Substitutions in an antibody Fv directed against archaeal Rpo4

The surface covered by the binder, on the archaeal RNA polymerase subunit Rpo4, comprised two helical stretches and their adjoining loops, with lysines and acidic residues scattered around a few hydrophobic side chains. All structures and effects on binding described here were computed, and are plausible estimates rather than measurements.

Target sequence: MNPQIISEEAVSIYNMSKELKKIKKRDGELNIRTKKLEEYLNSFLNLKQEQAEELEKELVKLDVPRLKEMYIKKIIDLMPSTSDELKLILNAYPITVSKKNLDKIVSVLKKYIPKETN

Starting Fv: VH: EVQLEQSGAELMKPGASVKISCKATGYDSTINFIEWIKQRPGHSLEWIGEIFTDTGKTYYNEKVKGKVTFTADASSNTAYMQLSSLTSEDSAVYYCARQDALMRYWGQGTTLTVSS VL: DIELTQSPATLSVTPGDSVSLSCRASQSVENALHWYQQKSHESPRLLIKYASTRASGIPSRFSGSGSGTDFTLSINSVETEDFGVYFCQQSENDEETFGGGTKLDIK

Here is the predicted structure of the unmutated complex.
Amino acid sequence: MNPQIISEEAVSIYNMSKELKKIKKRDGELNIRTKKLEEYLNSFLNLKQEQAEELEKELVKLDVPRLKEMYIKKIIDLMPSTSDELKLILNAYPITVSKKNLDKIVSVLKKYIPKETN
Amino acid sequence: EVQLEQSGAELMKPGASVKISCKATGYDSTINFIEWIKQRPGHSLEWIGEIFTDTGKTYYNEKVKGKVTFTADASSNTAYMQLSSLTSEDSAVYYCARQDALMRYWGQGTTLTVSS
Amino acid sequence: DIELTQSPATLSVTPGDSVSLSCRASQSVENALHWYQQKSHESPRLLIKYASTRASGIPSRFSGSGSGTDFTLSINSVETEDFGVYFCQQSENDEETFGGGTKLDIK
Repeated sequence: MNPQIISEEAVSIYNMSKELKKIKKRDGELNIRTKKLEEYLNSFLNLKQEQAEELEKELVKLDVPRLKEMYIKKIIDLMPSTSDELKLILNAYPITVSKKNLDKIVSVLKKYIPKETN
Repeated sequence: EVQLEQSGAELMKPGASVKISCKATGYDSTINFIEWIKQRPGHSLEWIGEIFTDTGKTYYNEKVKGKVTFTADASSNTAYMQLSSLTSEDSAVYYCARQDALMRYWGQGTTLTVSS
Repeated sequence: DIELTQSPATLSVTPGDSVSLSCRASQSVENALHWYQQKSHESPRLLIKYASTRASGIPSRFSGSGSGTDFTLSINSVETEDFGVYFCQQSENDEETFGGGTKLDIK
């Protein structure tokens, strides 16, 4: 178990993912512990860069009033699954989004949320 | 090219029901929201509502609740608007439309005439 | 409902003239006001989005300005193809509303 190594120094999820990719490239595969860590980190990195770029274009096309590019990028980073979650994210910004527009954004996001088997 | 093709003109009697279709062709499939807009002769445009064609979720102008029902068939990229209990006040051109960033695409319009 | 009042109701001009069309909202719509052109027997065409941004393919002779409650559509050097009816529309709330229109006629 390596939780104590992490407690000595803060390691970002991004840095951990980069280190795991280096180990995988070096060794050809990950051991059982690092595979579990990779699976955990991948749950936070739900989208490939291609999918994130396409999702951004779709959100822009919705024509939501005053929805700035930086807000769209934050939405994509967090991938809220409900309009209530989306509203909480947007409450950090000086914007009010109508119920219909929250629902539109969530509808588009649902196309990109991975579905579990069953 | 993006196109919204609507069904043809309708001549109906008061009290009847009518269903108008709007088929999307050649457009970016990432936009799944179809709006409906009414224009009576000599009047401005009036937003009726919107349907999310992939989920079937609908939003209606409060002034038309009970008059209008939206449905959609995602497999054929077709949205439908049904008007019930027709009166002469329902005589108008009905447009479907969709937003796409700095564009709004409109169907050609469907003329509905309600006459006894 | 947010009411949009357009003026004048009709404007008669000669090709080559420059004109301004007014739209006034009953309450602030910030920049969520858009302009459409409708020619006889045609569907509306979006000209200006968010008060001042031209839609794709719209000639530069069309420009928009304003914010809050007072908005203007300007047409520099009107061409014969510009005659028709012009509508403003707000999207500040979910229930969109349109102005009553300004008819641009040839003098």

Numbering is sequential along each chain. Binder residues are marked HC (heavy chain) or LC (light chain), and unmarked residues belong to the target. Each mutant was built on and compared with the incumbent, the best design so far.

The first mutant had leucine in place of HC Thr30, which grazed Lys111; tyrosine in place of HC Phe52, which lay against Asp103 and Lys104; and phenylalanine in place of LC Lys49, which paired with Asp63. Predicted affinity turned out far lower. No reliable pose emerged, leaving the cause uncertain.

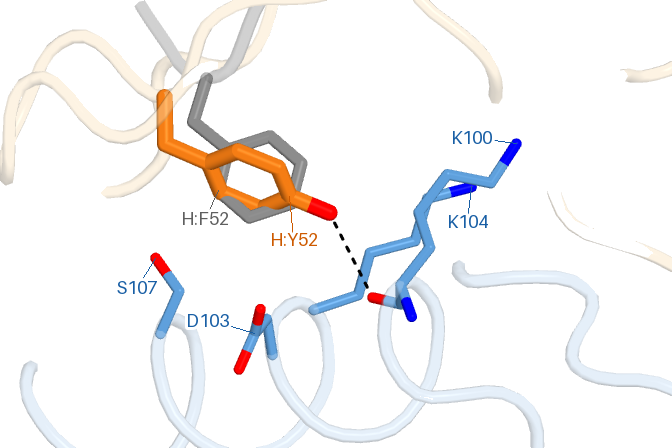
Tyrosine in place of HC Phe52 near Asp103 and Lys104, with old side chains gray, new ones orange and target residues blue. These views use one predicted model apiece and draw its polar contacts as dashes; some don't hold up in repeat predictions, and the text doesn't count them.

The second mutant carried proline in place of HC Asp100, which touched Lys61; glycine in place of LC Val29, which lacked steady contact; and leucine in place of LC Glu30, which paired with Arg66. With these included, the binder was predicted to track the incumbent closely, and was not retained. Proline reached Leu62 and the glycine backbone bonded to Arg66, perhaps offsetting the lost salt bridge.

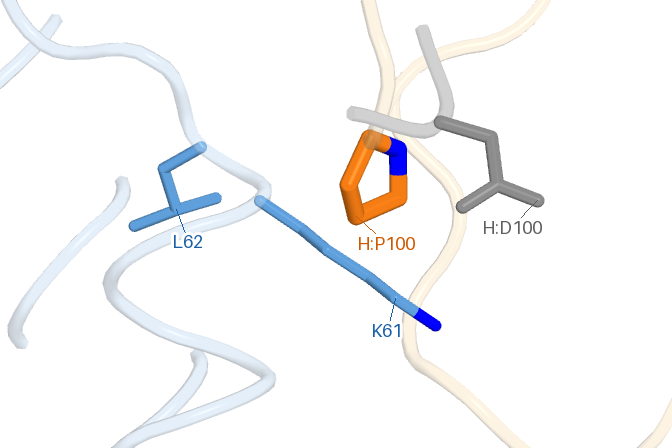
Proline in place of HC Asp100, with Lys61 and Leu62.

The third mutant had aspartate in place of HC Thr55, which grazed Ser107; glycine in place of HC Ala101, which packed and backbone-bonded with Lys61; and glutamine in place of LC Glu30, the partner of Arg66. In sum, the prediction was an improvement, and this became the incumbent. Glutamine still lay against Arg66, while the other two barely reached the target. HC Lys57 no longer sat near Lys99, possibly easing repulsion between like charges.

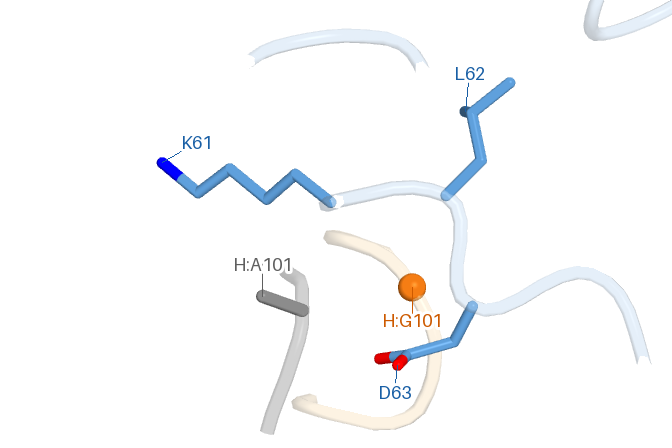
Glycine in place of HC Ala101, with Lys61, Leu62 and Asp63.

Consider next threonine in place of HC Asp28 and valine in place of HC Ile31, neither previously in steady contact, with valine in place of LC Ala32, which brushed Pro65. Together they improved predicted binding and were carried forward. Threonine hydrogen-bonded to Lys61, HC Val31 packed against Val108 and Lys111, and LC Val32 met Pro65. Nearby, HC Ser29, HC Asp54 and HC Asp55 engaged Glu58, Lys111 and Ser107 respectively, suggesting that compact branched side chains let the loops settle closer.

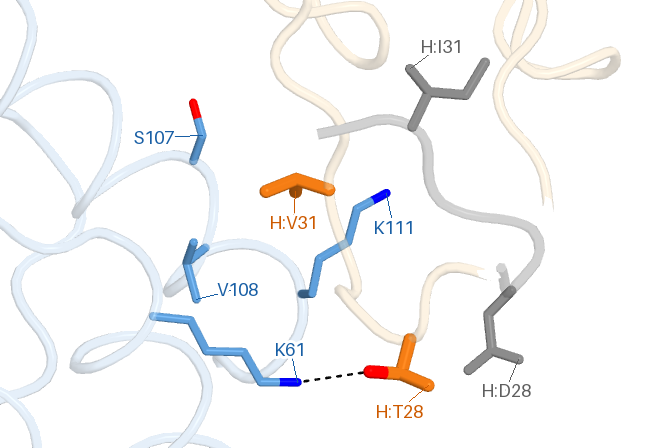
Valine in place of HC Ile31 and threonine in place of HC Asp28, with Lys61, Val108 and Lys111.

The binder was then altered by tyrosine in place of HC Glu50, which bridged Lys100 and Lys104; proline in place of LC Gln30, which contacted Arg66; and alanine in place of LC Tyr50, which hydrogen-bonded to Asp63 and covered Pro65. Its modelled grip loosened. The new tyrosine bonded to Asp103 and the Lys100 backbone, and proline's backbone to Arg66, but alanine made no lasting contact. Losing both the carboxylate and the light-chain ring probably outweighed these gains.

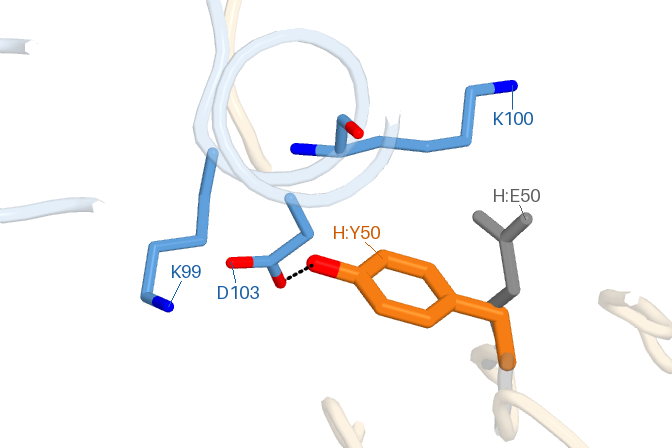
Tyrosine in place of HC Glu50, with Lys99, Lys100 and Asp103.

The sixth mutant had isoleucine in place of HC Lys57, which touched Asp103; glutamate in place of HC Asp100, which grazed Lys61; and arginine in place of HC Leu102, which grazed Asp63. Predicted binding went up, and it became the incumbent. Glutamate still only brushed Lys61 and the others made no steady contact, so the contacts did not explain the gain.

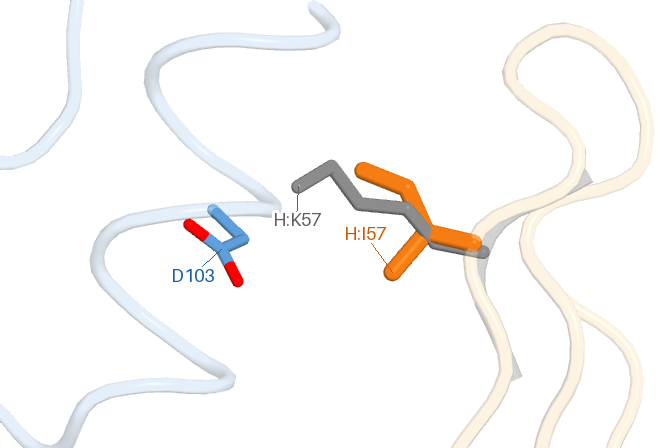
Isoleucine in place of HC Lys57, with Asp103.

The seventh mutant carried valine in place of HC Thr30, which now contacted Glu58; leucine in place of HC Phe33, which rested on Leu62, Lys104 and Ser107; and histidine in place of LC Tyr50, the partner of Asp63 and Pro65. Predicted affinity came out lower. Valine additionally reached Lys111 and Tyr112, but leucine retained only Lys104, and histidine touched Asp63 without hydrogen bonding. The smaller replacements for the two rings seemed unable to span their sites.

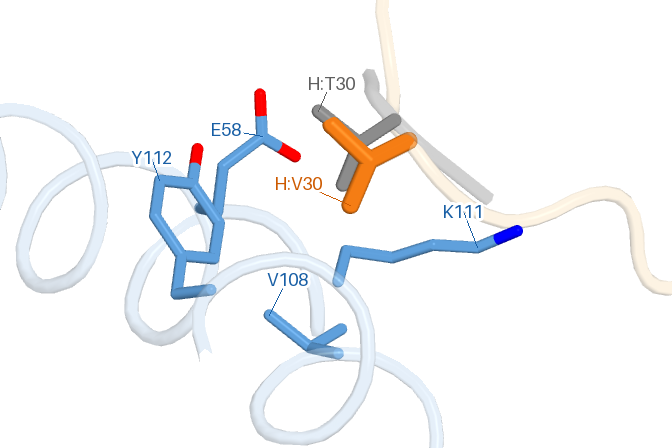
Valine in place of HC Thr30, with Glu58, Lys111 and Tyr112.

The eighth mutant had glycine in place of HC Ser29, which bonded to Glu58; aspartate in place of HC Val31, which packed against Val108 and Lys111; and tyrosine in place of HC Gly101, now backbone-bonded to Lys61. So modified, the binder was expected to underperform the incumbent. Aspartate paired with Lys111 and tyrosine leaned on Lys61, but the serine's hydrogen bond disappeared. Placing a charge against hydrophobic Val108 may also have been costly.

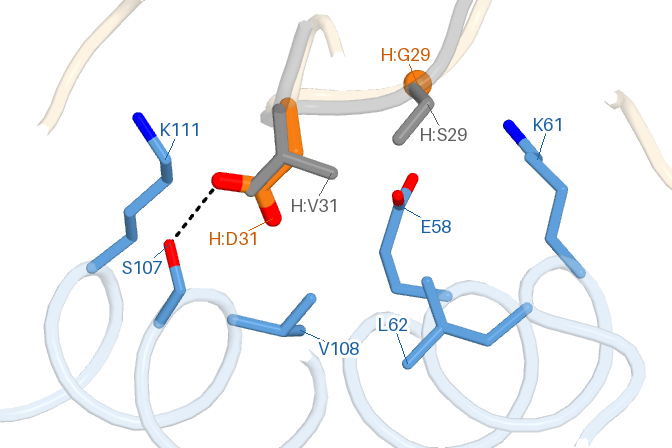
Aspartate in place of HC Val31 and glycine in place of HC Ser29, with Glu58, Val108 and Lys111.

The ninth mutant combined glycine in place of HC Glu50, the partner of Lys100 and Lys104; tryptophan in place of HC Phe52, which lay on Lys100, Asp103 and Lys104; and glutamate in place of LC Asp94, which bonded to Ser98 and Lys100. The predicted result was a large setback. No dependable pose was obtained, although all three substitutions disturbed the surroundings of Lys100, a plausible cause.

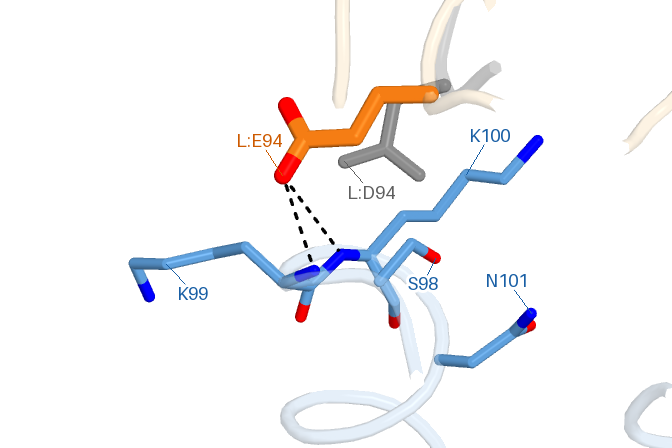
Glutamate in place of LC Asp94, with Ser98, Lys99 and Lys100.

Consider also glutamate in place of LC Asp94 and tyrosine in place of HC Phe52, both positions bordering Lys100, with leucine in place of HC Gly101, beside Lys61. This combination greatly worsened predicted binding. Glutamate exchanged Ser98 for the Lys99 backbone, tyrosine bonded to the Lys100 backbone, and leucine touched Lys61 without the backbone bond. The larger side chains may have displaced a close-fitting arrangement.

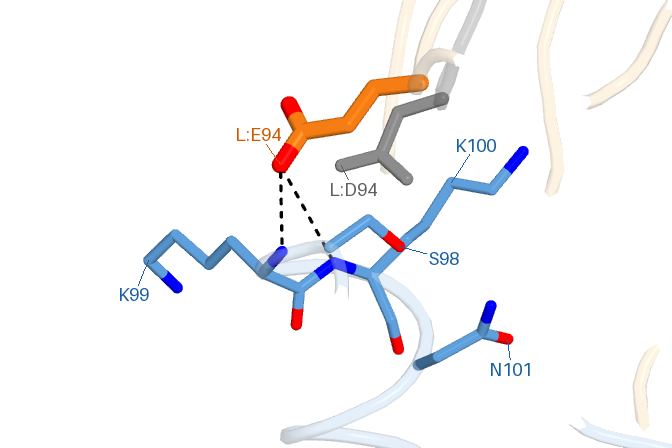
Glutamate in place of LC Asp94, with Ser98, Lys100 and Asn101.

The binder next received tyrosine in place of both HC Phe33 and HC Phe52, which flanked Lys104, and leucine in place of HC Gln99, which bonded to the Leu62 backbone. Its predicted grip was greatly loosened, and no credible pose remained. Tyrosine at HC position 52 had again accompanied a large decline, hinting that its hydroxyl was poorly accommodated, although it was never tested alone.

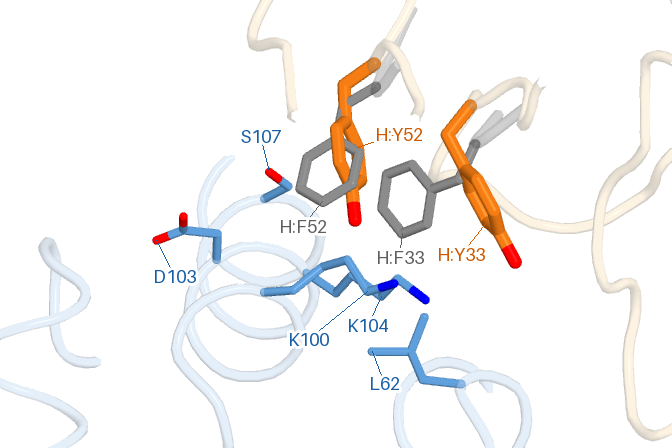
Tyrosines in place of HC Phe52 and HC Phe33, with Leu62, Asp103 and Lys104.

The twelfth mutant had asparagine in place of HC Gln99, the partner of Leu62, and leucine in place of both HC Asn32 and LC Arg54, neither in steady contact. Predicted binding stayed put, and the incumbent stood. None of the new residues engaged the target, suggesting that the glutamine's hydrogen bond was dispensable.

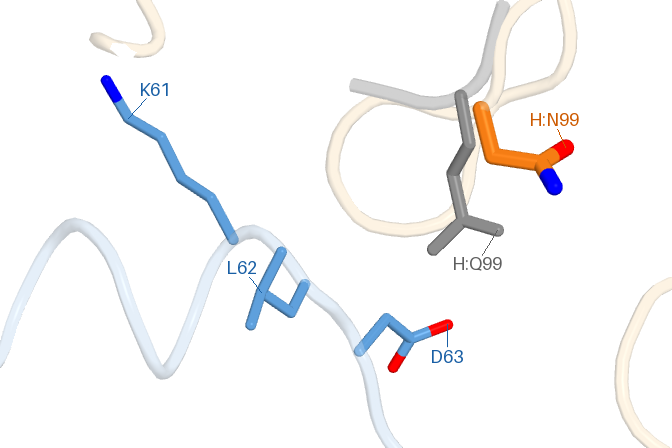
Asparagine in place of HC Gln99, with Lys61, Leu62 and Asp63.

The thirteenth mutant carried aspartate in place of HC Phe33, which covered Leu62, Lys104 and Ser107; serine in place of LC Tyr50, which held Asp63 and Pro65; and histidine in place of LC Glu92, which paired with Arg66. Computed affinity turned out far lower. Aspartate formed a salt bridge with Lys104, but serine lost contact and histidine merely grazed Ser98. The new ion pair apparently could not repay the loss of both rings and the Arg66 pairing.

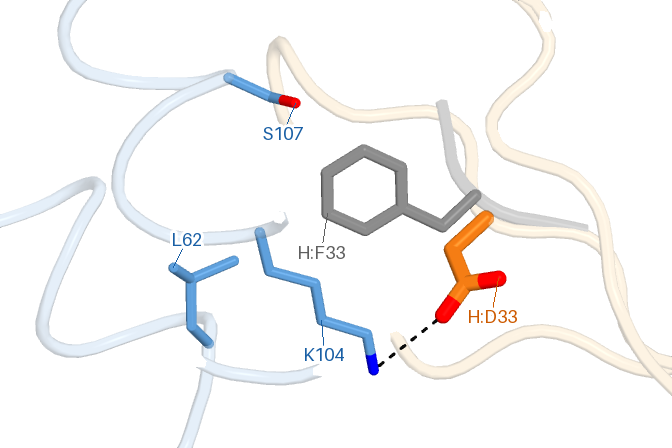
Aspartate in place of HC Phe33, with Leu62, Lys104 and Ser107.

The fourteenth mutant had aspartate in place of HC Thr30, which contacted Glu58; glutamine in place of HC Phe33, which spanned Leu62 to Ser107; and tryptophan in place of HC Asp54, which paired with Lys111. With these present, the binder was predicted to trail the incumbent. Aspartate took over the Lys111 salt bridge, tryptophan covered Ser107 and Lys111, and glutamine bonded to Lys104. However, HC Phe52 slipped off Lys100 and Asp103, suggesting that the central packing had deteriorated.

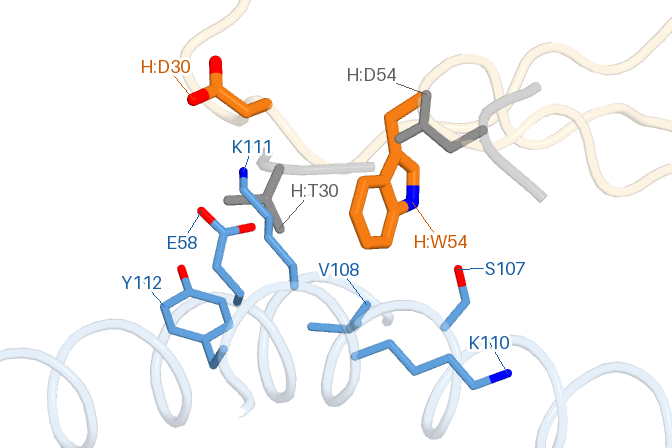
Aspartate in place of HC Thr30 and tryptophan in place of HC Asp54, with Glu58, Ser107 and Lys111.

The fifteenth mutant combined glutamine in place of HC Ser29, which bonded to Glu58, with aspartate in place of HC Phe33 and leucine in place of HC Phe52, the rings flanking Lys104. The prediction amounted to a setback. Glutamine made no steady contact, aspartate paired with Lys104 but relinquished Leu62 and Ser107, and leucine missed Lys100. Added charge pairing again seemed a poor substitute for aromatic packing.

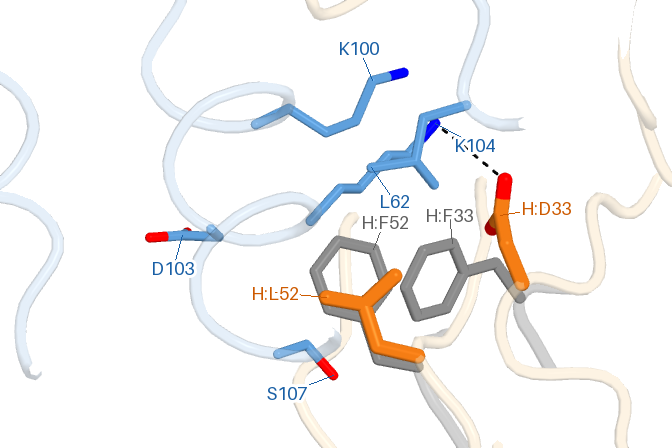
Leucine in place of HC Phe52 and aspartate in place of HC Phe33, with Leu62, Lys100 and Lys104.

The best design overall was the sixth mutant, which included the substitutions of the third and fourth. It had a confidently modelled interface and was predicted to bind far better than the starting Fv.

Final Fv: VH: EVQLEQSGAELMKPGASVKISCKATGYTSTVNFIEWIKQRPGHSLEWIGEIFTDDGITYYNEKVKGKVTFTADASSNTAYMQLSSLTSEDSAVYYCARQEGRMRYWGQGTTLTVSS VL: DIELTQSPATLSVTPGDSVSLSCRASQSVQNVLHWYQQKSHESPRLLIKYASTRASGIPSRFSGSGSGTDFTLSINSVETEDFGVYFCQQSENDEETFGGGTKLDIK

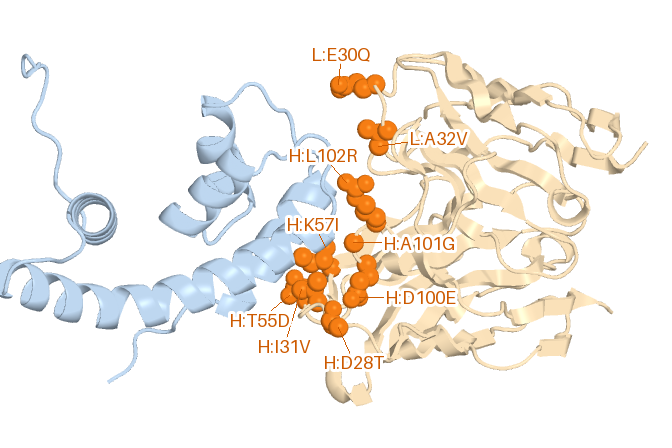
The final complex, with the target pale blue, the binder pale orange and side chains differing from the start as orange spheres.

Because substitutions always came in groups, individual preferences remained inferences. The predictions favored an aromatic core of HC Phe33 and HC Phe52 around Lys104, with LC Tyr50 covering Asp63 and Pro65. They favored carboxylates facing the basic residues: HC Glu50 at Lys100 and Lys104, LC Asp94 and LC Glu96 at Lys100, LC Glu92 at Arg66, and HC Asp54 at Lys111. At the rim, they favored small hydroxyl-bearing residues at HC positions 28 to 30, facing Lys61 and Glu58, and compact valines at HC 31 and LC 32, against Val108 and Pro65. The changes to avoid were replacement of any of the three rings, even by another aromatic, removal of the HC Glu50 charge, and bulky side chains at HC Gly101, since each appeared only in mutants predicted to bind more weakly.